Scientist: The target is a dienelactone hydrolase domain-containing protein from Lactobacillaceae.

Target sequence: MAEITANYFFEKCEDNGHPILMLHGTGGNEKDLVPIARLINAKATLIGIRGRLVENGQTRYFNHTASGGFDLESLSSETDWLLEQVDLLAKEHGFDVTKLTVIGYSNGANVAIYSMLEKYVQFRNAILFHPMALKESPKIPRLPENKVWLSHGDRDPIVSADNFEFLVGEINAAGMDYTIFNHQQSHNINRDEMVAAKQWYDEHIL

Starting minibinder sequence: MKFKFDDEDLTEEDKEILNALLKFFKSEVKFFLKSGGKFGDDDDLENLTDDEIVDRFAGDEIKKPEFRKEFFRQVRE

Structure prediction before any mutation:
Amino acid sequence: MAEITANYFFEKCEDNGHPILMLHGTGGNEKDLVPIARLINAKATLIGIRGRLVENGQTRYFNHTASGGFDLESLSSETDWLLEQVDLLAKEHGFDVTKLTVIGYSNGANVAIYSMLEKYVQFRNAILFHPMALKESPKIPRLPENKVWLSHGDRDPIVSADNFEFLVGEINAAGMDYTIFNHQQSHNINRDEMVAAKQWYDEHIL
Amino acid sequence: MKFKFDDEDLTEEDKEILNALLKFFKSEVKFFLKSGGKFGDDDDLENLTDDEIVDRFAGDEIKKPEFRKEFFRQVRE
């Protein structure tokens, strides 16, 4: 029998019809994105889930290999666990997974877009702060109802321009309705970026 | 850990957002330093000085000299 095992945050709010799932960056926790989520929709029901793995003393959703690459088996199994926990939390707390907007930063953004491209997911909307492609998707799904906002920094040393272009190529091949925000800084979220994400959310999700 | 801001015009909501952004930056730099600068696509990261790390990862608030100095002191402990 599957049970809720995640370290999670849940706050039911006035807008339970547009719940927000928060997926943190490396070293974060289930509450990290609360201030960002509140800026985007101050009234949304919030769900945050902590990655259950620890690397170099920091929480993560999936492991690296010993050689420093991405452990794709870890990525796949931890993503399955995460998606199961979302479903269990939706049943326990009474929110509709098909209405979720996922807000992710870095590690959490990577898992969110990976799950849309590689897994069977019910949510279709995402705000992805500084995502990267973790692997080449061998078979791109058709996702014309998915709405995705994503950001990239021109000087980002973690997400190269080539990697970001590749990721956008896969999103486009899937037929997603996507919007790109680019800034001239690095792997950081800046204020203009948050304002742009909120405006996109207001225009496309609400 | 929360960073303090002296600006009297900042709302509590503004301070929460700024602390979140600084926490995200600190977590990324800490992970980078503990992994020897070998994460993501760019293998040149291992040779960066503290100043180069801040310039690459910094948000606007982090670029202030006193935040930068204190931030790296905390990360390296």
């Amino acid at each position: 029998m599957a049970e809720i095992t995640a370290n999670y945050f849940f706050e039911k709010c006035e807008d339970n019809g547009h719940p927000i799932l928060m997926l943190h960056g490396t070293g974060g926790n289930e509450k990290d994105l609360v201030p960002i989520a509140r800026l985007i929709n101050a009234k949304a029901t919030l769900i945050g889930i902590r990655g259950r793995l620890v690397e170099n003393g920091q929480t993560r959703y999936f492991n690296h290999t010993a050689s420093g690459g991405f452990d794709l088996e870890s990525l796949s199994s931890e993503t399955d666990w995460l998606l199961e926990q979302v479903d269990l939390l939706a049943k326990e707390h009474g929110f509709d997974v098909t209405k979720l907007t996922v807000i992710g930063y870095s590690n959490g953004a990577n898992v969110a877009i990976y799950s849309m491209l590689e897994k069977y997911v019910q949510f279709r909307n995402a705000i992805l702060f500084h995502p990267m492609a973790l692997k080449e998707s061998p078979k791109i799904p058709r996702l014309p109802e998915n709405k995705v906002w994503l950001s990239h920094g021109d000087r980002d040393p973690i997400v190269s321009a080539d990697n970001f272009e590749f990721l956008v190529g896969e999103i486009n091949a899937a037929g997603m309705d996507y919007t790109i925000f680019n800034h001239q800084q690095s792997h950081n979220i800046n204020r203009d970026e948050m304002v742009a994400a909120k405006q996109w959310y207001d225009e496309h999700i609400l | 850990m929360k960073f303090k801001f002296d600006d009297e015009d900042l709302t509590e909501e503004d301070k929460e957002i700024l602390n979140a952004l600084l926490k995200f930056f600190k977590s990324e730099v800490k992970f980078f330093l503990k992994s020897g600068g070998k994460f993501g696509d760019d293998d040149d990261l291992e040779n960066l000085t503290d100043d180069e790390i801040v310039d690459r990862f910094a948000g606007d608030e982090i670029k202030k000299p006193e935040f930068r100095k204190e931030f790296f002191r905390q990360v390296r402990e």

Colleague: All the structures and binding effects we discuss are computed predictions, not measurements.

Scientist: The first trial is I17W, in the binder's first helix. What happens?

Colleague: Predicted affinity is lower, so the starting design remains the current lead. Binder Ile17 rests against target Leu39, whereas the tryptophan variant cannot be placed reliably. The larger ring may be hard to fit against that target helix.

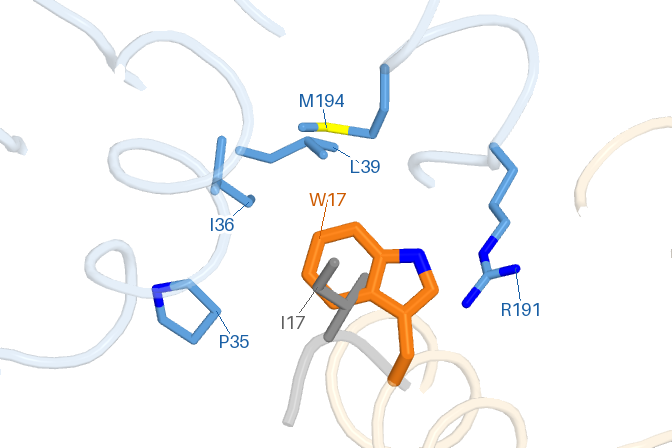
Binder mutation I17W, with the old side chain in gray, the new in orange, and target residues including Pro35, Ile36 and Leu39 in blue. Only one of the repeated predictions is pictured each time, with dashes for its possible hydrogen bonds; the text goes by what most predictions agree on, which may be fewer bonds.

Scientist: What about L21F/S27Y, in the same helix?

Colleague: It ranks lower and is dropped. Binder Leu21 contacts target Ile189, and the backbone of binder Ser27 hydrogen-bonds to target Gln58. With both enlarged to aromatics, no dependable binding arrangement emerges. Crowding is plausible, but either mutation could be responsible.

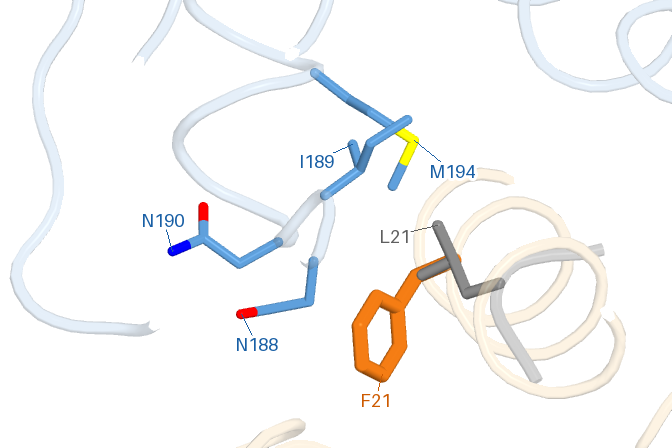
Binder mutation L21F beside target Asn188, Ile189, Asn190 and Met194.

Scientist: And F57M/Q74D, in the second and third helices?

Colleague: Predicted binding is improved, making this the current lead. Binder Phe57 lies against target Pro157 and Ile158, while Met57 only grazes target Ser186 and Asn188. Binder Gln74 has no steady partner, but Asp74 forms a salt bridge with target Arg191.

The whole binder also shifts: its Phe32, Ala58 and Glu70 reach target Pro157, Asn188 and Arg191, respectively, and its Asp60 loses a hydrogen bond to target Gln185. The gain may reflect this repositioning, and neither mutation can take sole credit.

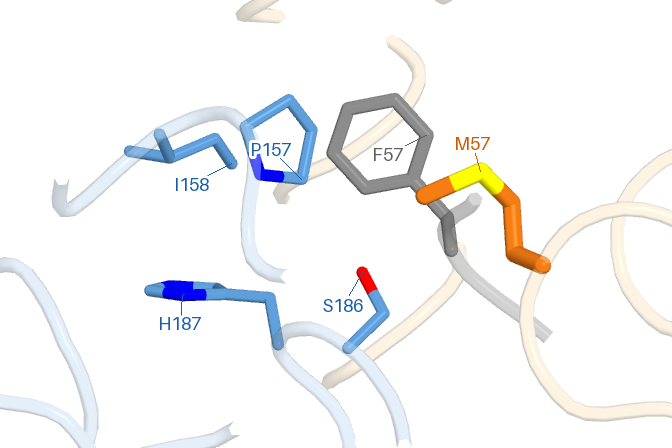
Binder mutation F57M with target Pro157, Ile158, Ser186 and His187.

Scientist: How does F32I/D74M compare with that?

Colleague: It ranks far lower and is discarded. In the current lead, binder Phe32 covers target Pro157 and Ile158, and binder Asp74 pairs with target Arg191. The variant has no trustworthy placement. Removing a ring from a hydrophobic loop patch, or a charge from beside arginine, could each contribute.

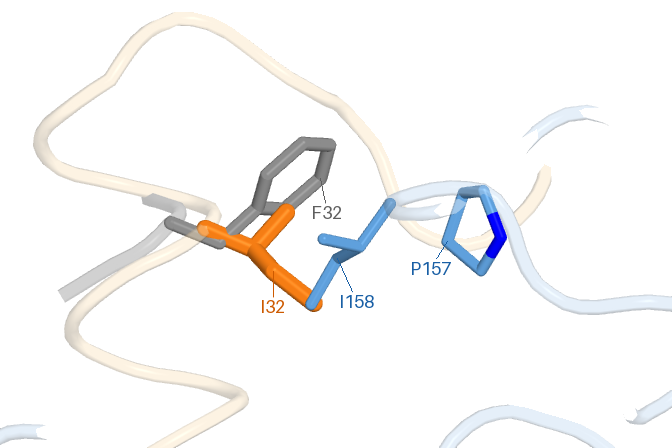
Binder mutation F32I, laid onto the earlier design's pose, near target Pro157 and Ile158.

Scientist: What does F31Y/K34L do, toward the end of the first helix?

Colleague: It reduces predicted binding, so neither mutation stays. Binder Phe31 nestles among target Thr26, Glu55, Asn56, Gln58, Arg60 and His64. Tyrosine adds hydrogen bonds to Glu55, Arg60 and His64, but gives up the Asn56 contact and a backbone hydrogen bond to Gln58. Binder position 34 brushes target Asn56 either way, and binder Glu70 loses its salt bridge to target Arg191. The new hydrogen bonds may not repay those losses.

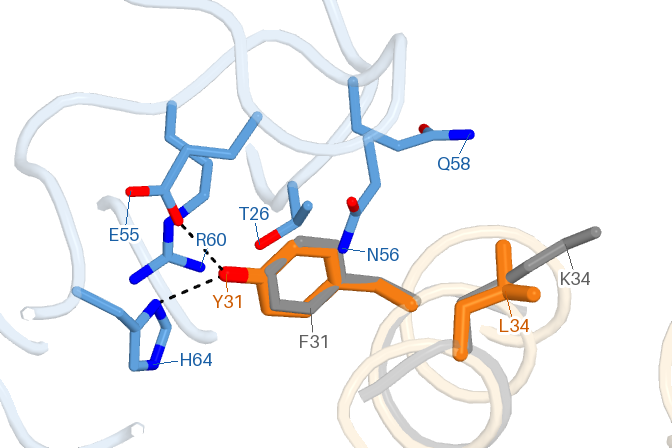
Binder mutations F31Y/K34L among target Glu55, Asn56, Gln58, Arg60 and His64.

Scientist: What comes of E28D/V75E?

Colleague: Predicted affinity is much lower, and the current lead stands. Binder Glu28 hydrogen-bonds to target Thr26 and Ser106, while binder Val75, in the third helix, sits against target Leu39, Met194 and Val195. The variant's position is uncertain. Aspartate may be too short to reach those partners, and glutamate probably suits the hydrophobic patch poorly.

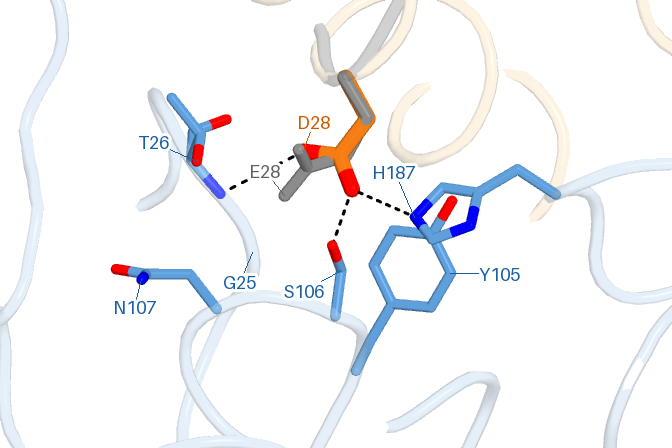
Binder mutation E28D with target Thr26, Tyr105, Ser106 and His187.

Scientist: How does F25L/F67H fare?

Colleague: It ranks higher and becomes the current lead. Binder Leu25 keeps phenylalanine's contacts with target His187 and Asn188, while binder His67 loses the contact Phe67 makes with target Arg191. Binder Met57 now settles against target Pro157 and Ser186, and binder Glu61 meets target Asn190. The smaller leucine may let its neighbours fit better, though this trial doesn't isolate it.

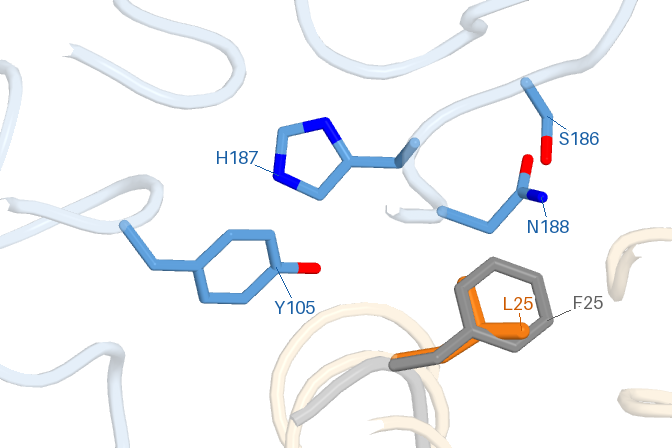
Binder mutation F25L beside target Tyr105, Ser186, His187 and Asn188.

Scientist: And F31D/K34Y/D74G together?

Colleague: That combination is predicted to destabilize the complex and is set aside. Binder Asp31 gains a salt bridge to target Arg60, but lies near the like charge of target Glu55 and loses much of the ring's packing. Binder Tyr34 contacts target Asn56, as lysine does. Binder Gly74 forfeits the salt bridge to target Arg191, so there are several possible costs.

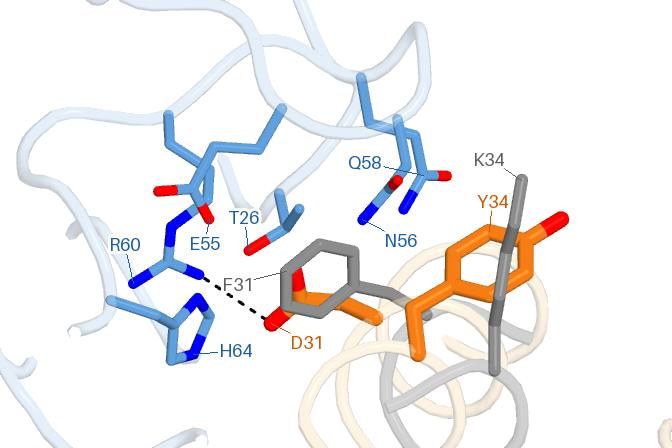
Binder mutations F31D/K34Y with target Thr26, Glu55, Asn56 and Arg60.

Scientist: What is the effect of L25V/E28N?

Colleague: Predicted binding is greatly reduced, and neither is kept. Binder Val25 no longer reaches target His187 and Asn188. Binder Asn28 merely skims target Tyr105, without glutamate's hydrogen bonds to target Thr26 and Ser106. Both side chains are shorter, which suggests that reach matters, although the lost charge may matter too.

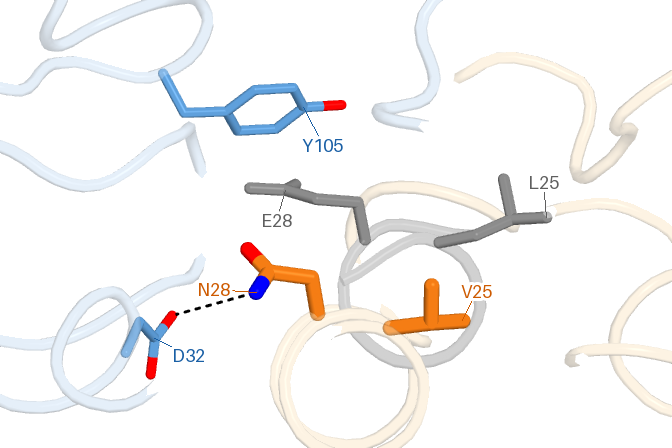
Binder mutations L25V/E28N near target Asp32 and Tyr105, with the old binder laid onto the new pose.

Scientist: Where does K26V/H67F land?

Colleague: Its predicted affinity is higher, so both mutations enter the current lead. Binder position 26 makes no lasting target contact as lysine or valine. Restoring binder Phe67 recovers the packing against target Arg191. Binder Ser27 also gains hydrogen bonds to target Thr26 and Gln58, and the backbone of binder Ala58 bonds to target Gln185. The ring may help, but an indirect effect of valine is also possible.

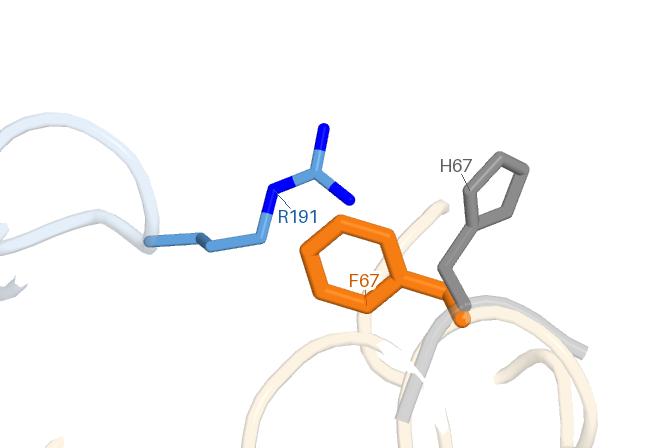
Binder mutation H67F next to target Arg191.

Scientist: What happens with F32I/F71M/D74Y?

Colleague: It ranks far lower, leaving the current lead in place. Binder Ile32 keeps target Ile158 but loses Pro157, and binder Met71 keeps target Arg191 but loses Met194. Binder Tyr74 trades the salt bridge with target Arg191 for contact with Val195. Thinner hydrophobic packing from the first and third helices is a plausible cause.

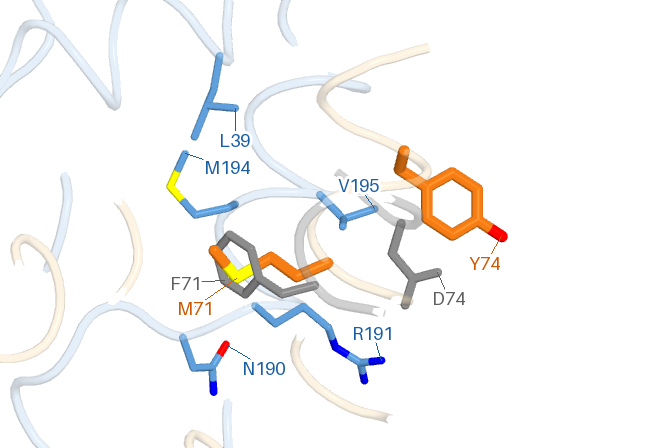
Binder mutations F71M/D74Y with target Leu39, Arg191, Met194 and Val195.

Scientist: How about E28Q/K34Q?

Colleague: The pair is predicted to destabilize the complex substantially and is not retained. Binder Gln28 still hydrogen-bonds to target Ser106, but no longer to the side chain or backbone of target Thr26. Binder position 34 makes only glancing contact before and after. Glutamine has about glutamate's reach, so I infer that this site also favors a carboxylate, whose oxygens both accept hydrogen bonds.

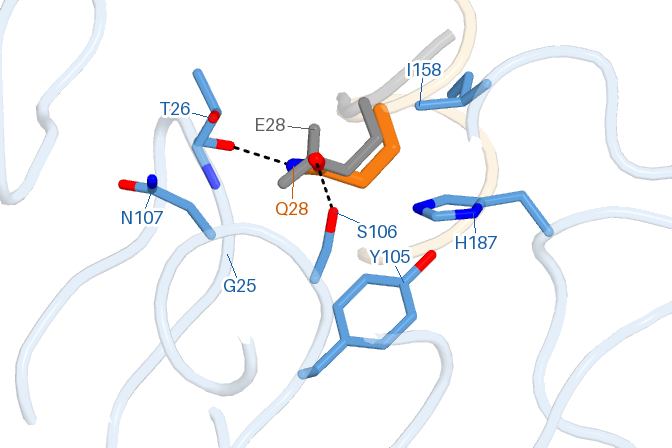
Binder mutation E28Q among target Thr26, Tyr105, Ser106 and His187.

Scientist: What does I17Y/F31I give?

Colleague: Lower predicted affinity, so the current lead holds. Binder Tyr17 keeps target Pro35 and Leu39 and adds Ile36 and Met194, while binder Leu21 and Phe24 lose touch with that same Ile36. Binder Ile31 lacks the ring's contacts with target Gln58 and His64. Tyrosine may displace its neighbours, and isoleucine may leave its site underfilled.

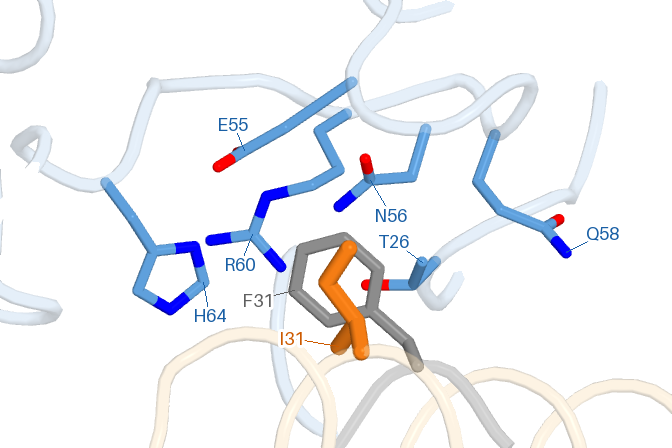
Binder mutation F31I with target Thr26, Gln58, Arg60 and His64.

Scientist: And F24A/E61D/D74Q?

Colleague: Predicted binding is improved, and all three join the current lead. Binder Ala24 retains target Tyr105 but sheds Asp32, Leu33 and Ile36. In a binder loop, Asp61 loses a faint contact with target Gln185. Binder Gln74 replaces the salt bridge to target Arg191 with a hydrogen bond.

Meanwhile, binder Ala20 meets target Pro35 and Ile36, and binder Glu28 meets target Gly25. Removing the bulky ring may let the first helix sit closer, though the mutations' effects can't be separated.

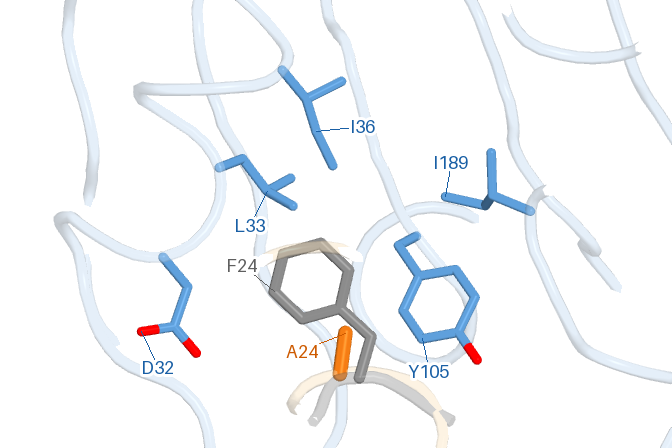
Binder mutation F24A beside target Asp32, Leu33, Ile36 and Tyr105.

Scientist: What does F67Y do?

Colleague: It is predicted to stabilize the complex and is carried forward. Binder Tyr67 lies against target Arg191 as phenylalanine does, and adds a hydrogen bond to that residue's backbone. Binder Phe71 gains contact with target Met194, although binder Gln74 loses its hydrogen bond and binder Met57 its packing against target Ser186. The added hydroxyl is the only change, and probably helps through the new bond.

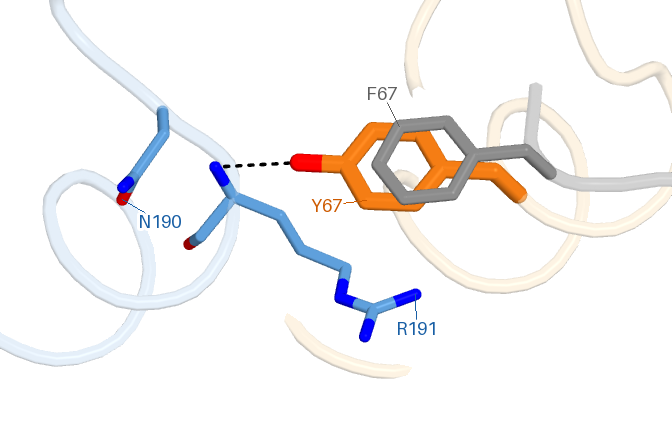
Binder mutation F67Y with target Asn190 and Arg191.

Scientist: Which design is best overall?

Colleague: That one, which ranks far higher than the start. It carries F24A/F25L/K26V/F57M/E61D/F67Y, with position 74 back at glutamine.

Final sequence: MKFKFDDEDLTEEDKEILNALLKALVSEVKFFLKSGGKFGDDDDLENLTDDEIVDRMAGDDIKKPEYRKEFFRQVRE

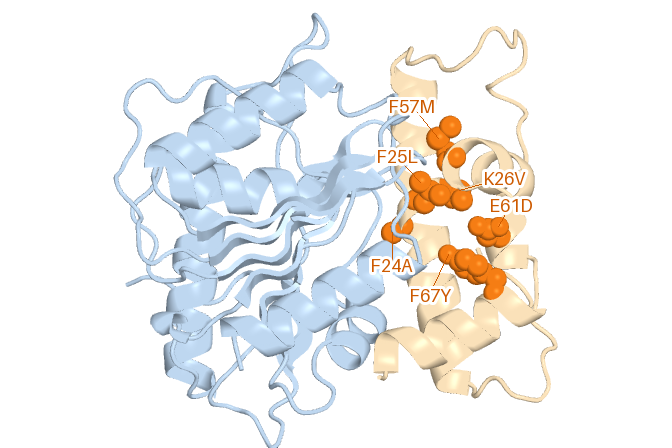
The final complex, with the target in pale blue, the binder in pale orange and side chains that differ from the start as orange spheres.

Scientist: So what does this target want from a binder?

Colleague: In the binder's first helix, the predictions favor Glu28 for hydrogen bonds to target Thr26 and Ser106, Phe31 for the site around target Arg60 and His64, and Phe32 over target Pro157 and Ile158. They also favor modest hydrophobic side chains earlier in that helix: Ile17, Leu21, Ala24 and Leu25.

In the second helix, binder Met57 lies against target Pro157 and bonds through its backbone to target Ser186. In the third, binder Tyr67 offers a ring and a hydroxyl to target Arg191, while binder Phe71 and Val75 cover the hydrophobic patch around target Met194. A salt bridge from binder position 74 appears optional.

The predictions disfavor designs with aromatics at binder position 17 or 21, a shorter or neutral residue at 28, tyrosine, aspartate or isoleucine at 31, isoleucine at 32, or glutamate at 75. Most of these preferences are inferred from combined mutations. Only isoleucine over tryptophan at 17 and tyrosine over phenylalanine at 67 rest on single changes.